The target is a viral tail assembly chaperone.

Target sequence: MAEQPRLFNIEDYKTAQRAQDAVKMYLVLPDGTRTDDYLMLVGTESSEFRGAKYVQEQRALEIARKDTIEERMAAVEDARVSVLAACIKGWSFDVPFSGAAAKELLAGAPYLADTVDTFISRRANFFAKPSTASSRTRKRKPS

Starting binder: EEEEEEEEEEEEEGEELTFFDRFLIKQKARHRKAAMSLPPSDRQARRIYRRVYEAARQYRRVRRRRRRRRRRRR

Here is the predicted structure of the unmutated complex.
């Protein structure tokens, strides 16, 4: 067997490309119950995220024109949910996936929207298994 | 004098900010920059950034309160 020296992998430097690769995030119900359902998410360096963020940033005048703080808060929430939903590329549910369905899910489940926001914002969630030393990833189950 | 000890403002894992946290920081900066740099004839732009920032801040506040109340249902 030939032991080739490991050169740096250029894929490790393509963070935008890795952010476009969707990653499974398994769902936990609000009461803490783990489920086998998951969302396929892309991160904040993805074209989906950047495109949606750009579109929602164009709504500043629309939001500012609303007469009440409550209406403006609702518009801010809608903009946030729209960006987060754009980062969902699929799911495990039996219902057919669509962008509209994903937005509806997050709008109806604020806890899940917060979970998605945290997940897509952490770049480490979208890296390939890090080539940390020779030590393999330690799988740890919380108890 | 209450037992108001729950000032959890910056005690966190010091990890990465969420997308919405970064959005809020950016809107605050835009609001301040517009207030300091725009001529009086651009007061509409200043009002836009202020109203968006205030709404985003208040929305985040409401979201944080609802999470704390659910934790207290025990």
């Amino acid at each position: 067997m030939a032991e080739q020296p490991r050169l740096f992998n250029i894929e490790d430097y393509k963070t935008a490309q890795r952010a476009q690769d969707a990653v499974k995030m398994y769902l936990v119900l609000p009461d803490g119950t783990r489920t086998d359902d998951y969302l396929m998410l892309v991160g904040t360096e993805s074209s989906e995220f950047r495109g949606a963020k750009y579109v929602q940033e164009q709504r500043a005048l629309e939001i500012a024109r609303k007469d009440t703080i409550e209406e403006r808060m609702a518009a801010v929430e809608d903009a946030r949910v729209s960006v987060l939903a754009a980062c969902i590329k699929g799911w495990s549910f039996d219902v057919p996936f669509s962008g509209a369905a994903a937005k509806e899910l997050l709008a109806g489940a604020p806890y899940l929207a917060d979970t998605v926001d945290t997940f897509i914002s952490r770049r480490a969630n979208f890296f390939a298994k890090p080539s940390t030393a020779s030590s393999r990833t330690r799988k740890r189950k919380p108890s | 004098e209450e037992e108001e000890e729950e000032e959890e403002e910056e005690e966190e894992e010091g990890e990465e900010l969420t997308f919405f946290d970064r959005f809020l920081i950016k809107q605050k900066a835009r609001h301040r920059k517009a207030a300091m740099s725009l001529p009086p004839s651009d007061r509409q732009a200043r009002r836009i950034y202020r109203r968006v920032y205030e709404a985003a801040r208040q929305y985040r506040r409401v979201r944080r309160r609802r999470r704390r109340r659910r934790r207290r249902r025990r």

All structures here are computer models, and every effect on binding is predicted from them, not measured.

## Variant 1

Problem: Is F19W+R51K+R70E predicted to bind better or worse than the starting design, our first template?

Solution: Far worse, so the template stays. In it, binder F19 lies against target F49, K53, V83 and D117, binder R51 hydrogen-bonds to the target backbone at A64 and K66, and binder R70 is peripheral. The variant has no reliable docked model, so we cannot tell which substitution is responsible.

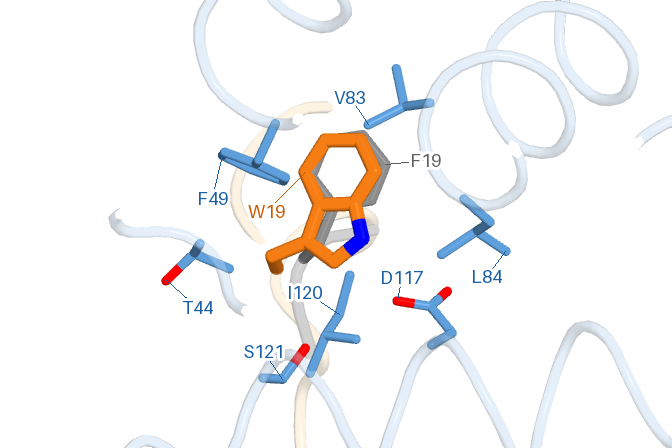
F19W near target F49, V83 and D117, with the old side chain gray, the new one orange and target residues blue. Throughout, dashed lines are the polar contacts of just the one model drawn; some don't hold up in repeat predictions, and the text doesn't count them.

## Variant 2

Problem: Is E1D+Y49H+R63M deleterious to binding?

Solution: No, it is predicted to be advantageous and becomes the template. Binder positions 1 and 49 make no lasting contact before or after. Binder R63, in helix 3, forms a salt bridge with target D114 but sits near the positive target R80; methionine only grazes both. Relief of that repulsion may help, though nothing isolates it. Elsewhere, binder T18 gains a hydrogen bond to target D117 as binder F19 loses one.

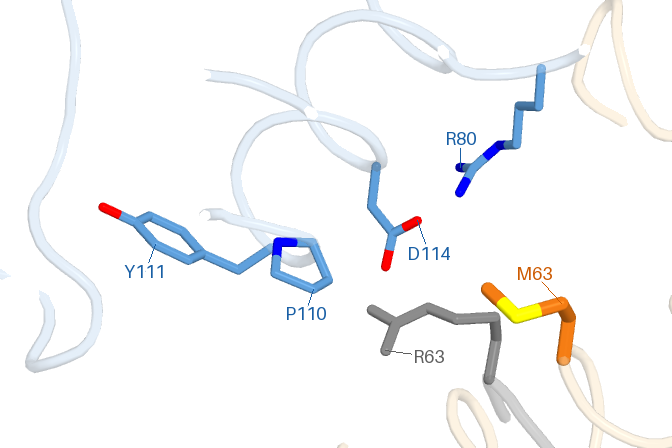
R63M beside target R80, P110 and D114.

## Variant 3

Problem: Does F19W+R30K+R51K improve complementarity at the interface?

Solution: No, predicted binding is about the same, and we keep the template. Binder W19 retains target F49, V83 and I120 and hydrogen-bonds to target D117, so the site appears to accept a larger ring. Binder K30 loses a faint contact with target E57. Binder K51 gives up arginine's hydrogen bonds but still rests against target A64 and R72.

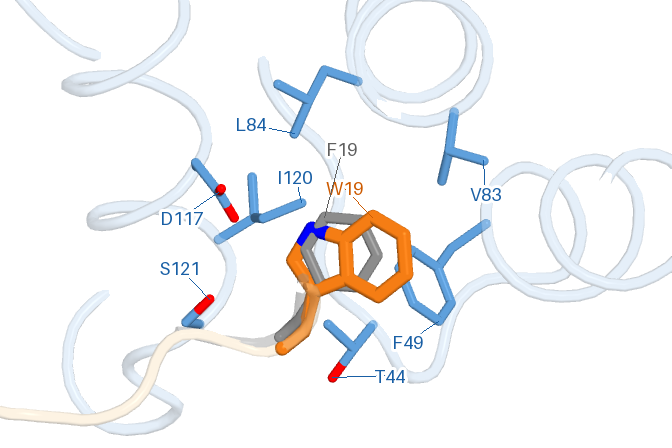
F19W among target T44, F49, V83 and I120.

## Variant 4

Problem: Suppose we could order F23K+R30K+A55Y. Should we expect stronger or weaker binding than the template's?

Solution: Far weaker predicted binding, with no dependable placement on the target. In the template, binder F23 in helix 2 covers target K53, Q56 and E57, and binder A55 in helix 3 meets target R72. Lysine removes a flat packing surface, and tyrosine may be too large for alanine's space; either could matter.

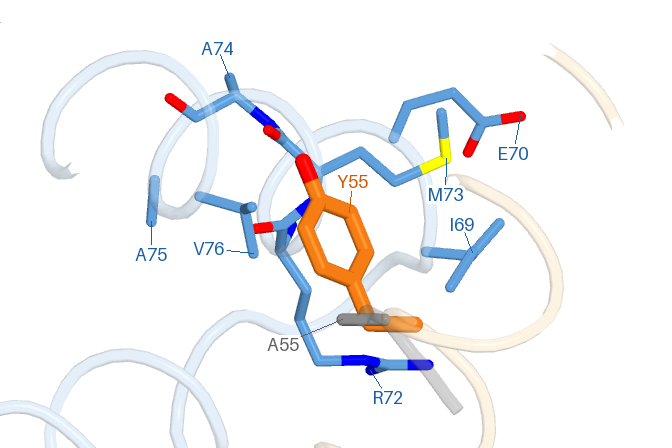
A55Y, placed on the template's pose, near target I69, R72 and M73.

## Variant 5

Problem: Does T18W+F19S+F20N harm binding?

Solution: Yes, severely in the prediction, and no trustworthy complex emerges. The template's loop residue T18 hydrogen-bonds to target D117, its F19 fills a largely hydrophobic site, and its F20 lies on target V76 and R80. Replacing both rings with small polar groups plausibly removes too much nonpolar contact, although the bulky tryptophan may contribute.

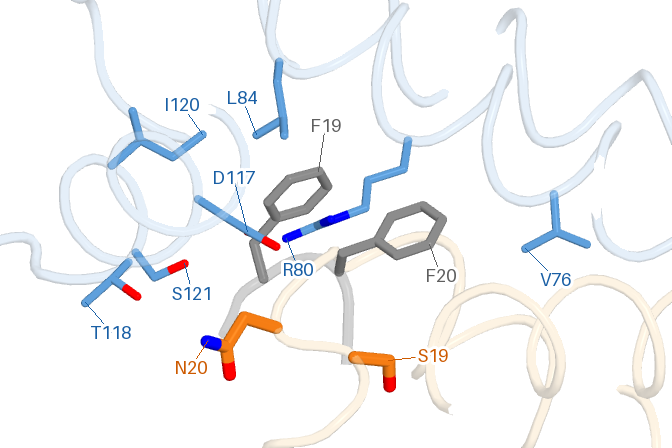
F19S+F20N, placed on the template's pose, near target V76, R80, L84 and D117.

## Variant 6

Problem: Does F20L+A55N+R66D fit the target better?

Solution: No, computed binding worsens greatly, and the binder's position becomes uncertain. Leucine replaces the ring lying on target V76 and R80, while asparagine puts a larger, polar group where alanine meets target R72. Binder R66 only brushes target P110 in the template, which makes the first two substitutions the likelier causes.

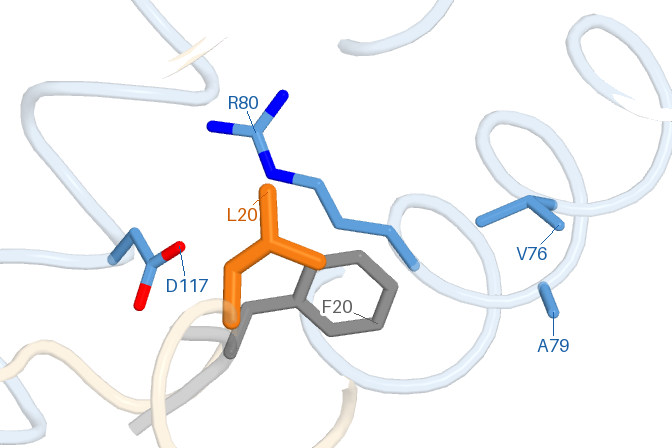
F20L near target V76, A79 and R80.

## Variant 7

Problem: Does L24F+E54D+M63N bind better or worse than the template?

Solution: Worse; predicted binding drops. Binder F24 keeps target V76 and adds R80, while binder F20 leaves V76 and takes over target V83 and L84 from its neighbor F19. The shorter binder D54 loses glutamate's salt bridge to target R72, and binder position 63 remains marginal. The shifted rings or the lost bridge could explain the drop.

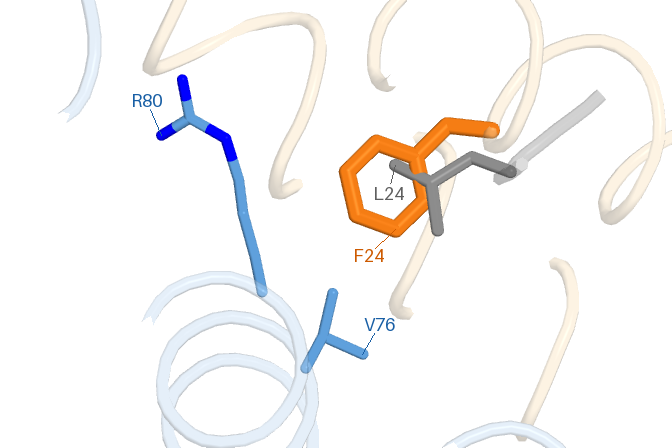
L24F beside target V76 and R80.

## Variant 8

Problem: Is F20L+Q27E+R51Q deleterious?

Solution: Yes, it is predicted to be strongly deleterious, with no convincing bound arrangement. Binder Q27 hardly reaches target Q56 and E57 in the template. The other substitutions remove the ring on target V76 and R80 and the arginine bonded to the target backbone, so two separate patches may weaken together.

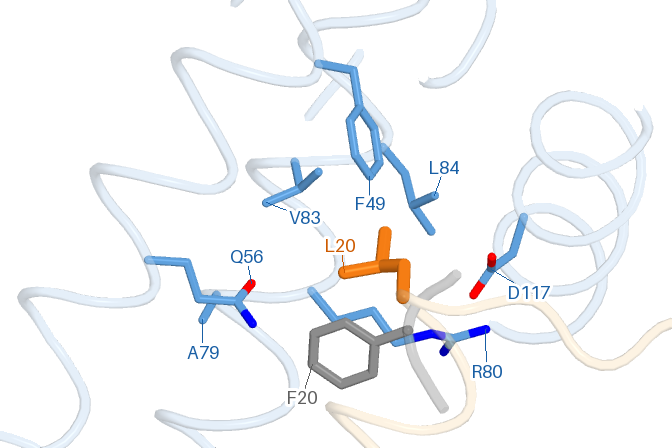
F20L near target F49, R80, V83 and L84.

## Variant 9

Problem: Does F20Q+V52T+E54D improve the match between the surfaces?

Solution: No, modelled binding falls sharply, and the new contacts cannot be assigned. Polar groups replace binder F20, on target V76 and R80, and binder V52, on target A60. Burying such groups without partners is generally costly. E54D also shortens the side chain that reaches target R72, so all three are suspects.

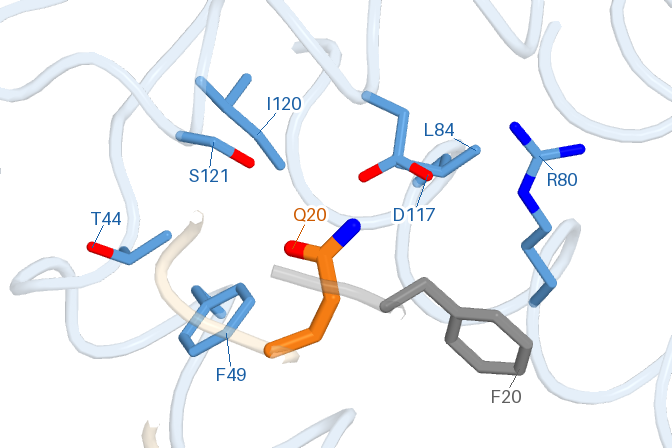
F20Q, placed on the template's pose, near target F49, R80 and D117.

## Variant 10

Problem: If we ordered F20Q+Q27H+R51D, would we expect a better or worse binder?

Solution: A far worse one, by a prediction that yields no secure docking. The binder again loses its F20 ring and alters the peripheral Q27. Aspartate might seem a good partner for target R72, but it is short and cannot donate arginine's hydrogen bonds to the target backbone at A64 and K66. Its share of the loss is unknown.

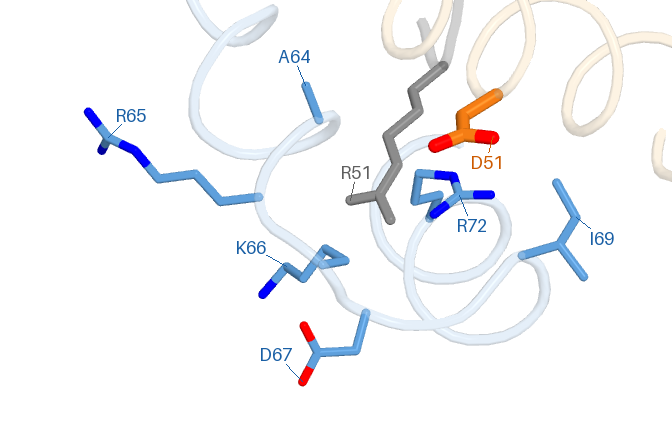
R51D, placed on the template's pose, near target A64, K66 and R72.

## Variant 11

Problem: Is I48K+R51K+Q58E detrimental to binding?

Solution: No, predicted binding improves, and this becomes the template. All three sit in binder helix 3. K48 keeps target A64 but releases L61, which binder H31 and V52 now contact. Binder K51 stays on target A64 and R72 without the backbone hydrogen bonds, and binder E58 keeps target M73 but loses I69. Repacking around target L61 may help, though the contacts do not clearly explain the gain.

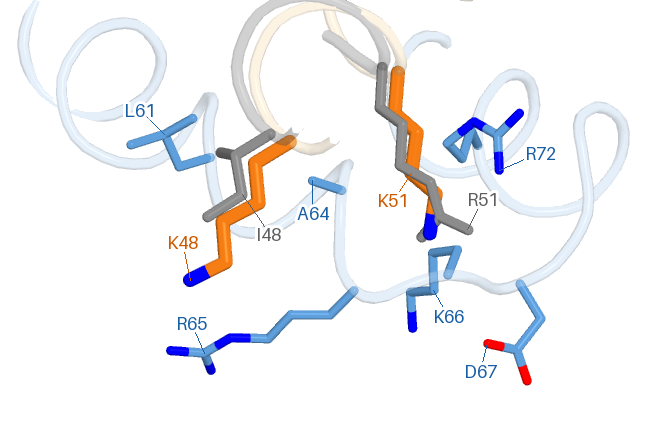
I48K+R51K near target L61, A64, K66 and R72.

## Variant 12

Problem: Does F23L+L24R+E54K make the interface more complementary?

Solution: No, computed binding is far worse, with no credible complex. Leucine shrinks the binder surface covering target K53, Q56 and E57. Arginine brings charge where binder L24 touches the nonpolar target V76, and lysine replaces a glutamate that now only skims target R72. Lost packing and charge repulsion are both plausible.

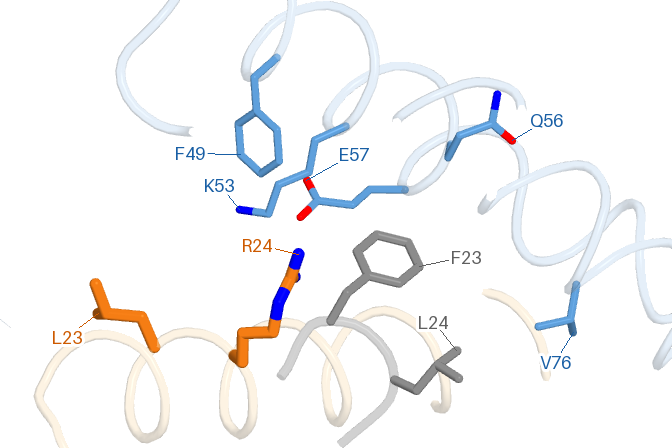
F23L+L24R, placed on the template's pose, near target K53, Q56, E57 and V76.

## Variant 13

Problem: Would E4Q+F19W+K28H bind more or less tightly than the template?

Solution: Neither; the prediction is about the same, and the template stands. Binder positions 4 and 28 have no persistent contacts in either form. Binder W19 keeps phenylalanine's hydrophobic partners, adding target T44 and a hydrogen bond to target D117. Extra contacts need not mean stronger predicted binding.

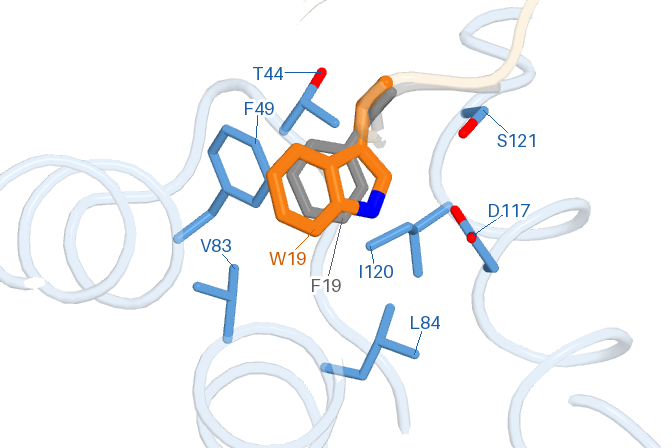
F19W among target T44, F49, L84 and D117.

## Variant 14

Problem: Is E16R+F20W+R70F deleterious?

Solution: No, it is predicted to be roughly neutral, and is not carried forward. Binder W20 keeps target V76 and R80 and adds A79. Two salt bridges disappear, binder E16 to target R122 and binder R70 to target D114. Either they contribute little, as is common for exposed charge pairs, or the larger ring compensates.

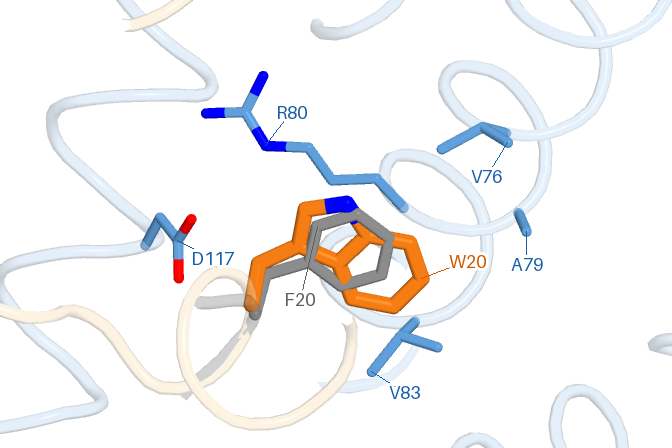
F20W beside target V76, A79 and R80.

## Variant 15

Problem: Does L17I+F19W+F20N improve complementarity?

Solution: No, modelled binding is essentially unchanged, so the template remains. Binder position 17 stays out of steady contact, and binder N20 keeps target R80 but loses V76. Binder W19 still occupies the site formed by target F49, V83 and L84. Compare variant 5: losing the ring at binder position 20 appears tolerable in some settings, perhaps when tryptophan sits next door.

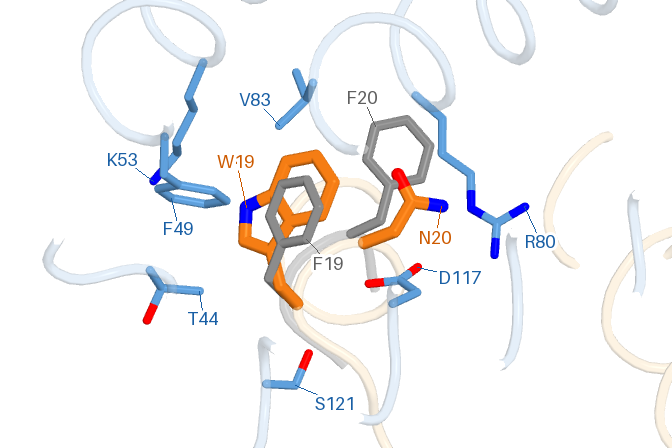
F19W+F20N near target F49, R80, V83 and S121.

## Variant 16

Problem: Is K51E+V52I+M63W a better or worse candidate to order than the template?

Solution: Far worse in predicted binding, without a reliable bound structure. Glutamate reverses the binder's charge beside target A64 and R72, isoleucine adds bulk against target A60 and L61, and tryptophan replaces a methionine that scarcely meets target R80 and D114. Crowding is possible, as is an acid facing the target's backbone carbonyls.

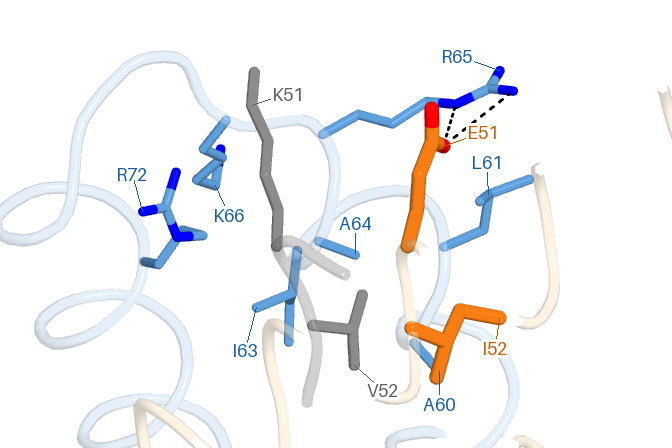
K51E+V52I near target A60, L61, A64 and R72.

## Variant 17

Problem: Does F20I+R30Q+R66P impair binding?

Solution: Yes, the predicted loss is large, and the docking is unresolved. Branched isoleucine replaces the ring on target V76 and R80, while binder R30 has only a glancing contact to lose. Proline removes binder R66's salt bridge to target D114 and may distort helix 3. These effects cannot be separated.

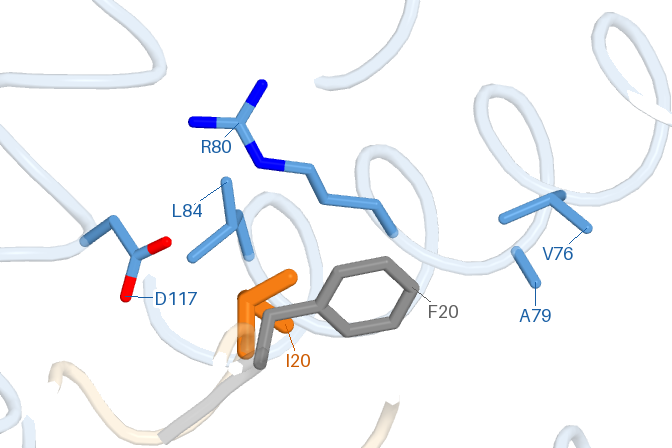
F20I near target V76, A79, R80 and L84.

## What the predictions favor

The best design is variant 11, which carries E1D+Y49H+R63M together with I48K+R51K+Q58E and is predicted to bind far better than the start.

Final binder: DEEEEEEEEEEEEGEELTFFDRFLIKQKARHRKAAMSLPPSDRQARRKHRKVYEAAREYRRVMRRRRRRRRRRR

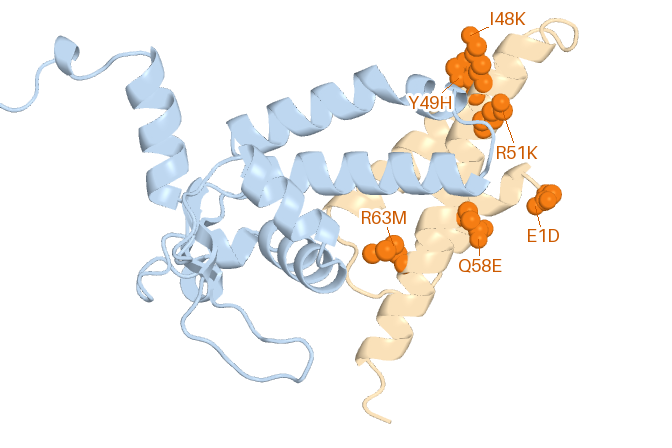
The final complex, with the target pale blue, the binder pale orange and side chains that differ from the start as orange spheres.

The predictions favor an aromatic face on binder helix 2. Position 19 takes phenylalanine or tryptophan against target F49, V83, L84 and I120, with a backbone hydrogen bond to target S121, while binder T18 bonds to target D117. Either ring suits binder position 20, over target V76 and R80; smaller residues there accompany large losses except in L17I+F19W+F20N. Binder F23 and L24 complete the face and are best retained.

On binder helix 3, the models favor lysine or arginine at 51 despite the nearby target R72, valine at 52 against target A60 and L61, glutamate at 54, and a small alanine at 55. Binder Y59, never varied, hydrogen-bonds to target E77 and R80, and binder E58 and V62 contact target M73. Uncharged methionine at binder position 63 may suit the neighborhood of target R80 better than arginine does.

The predictions discourage removing both binder rings at 19 and 20, adding charge at 23 or 24, placing an acid at 51, enlarging 52 or 55, and putting proline in helix 3. Because the substitutions always come in groups, each of these preferences remains an inference.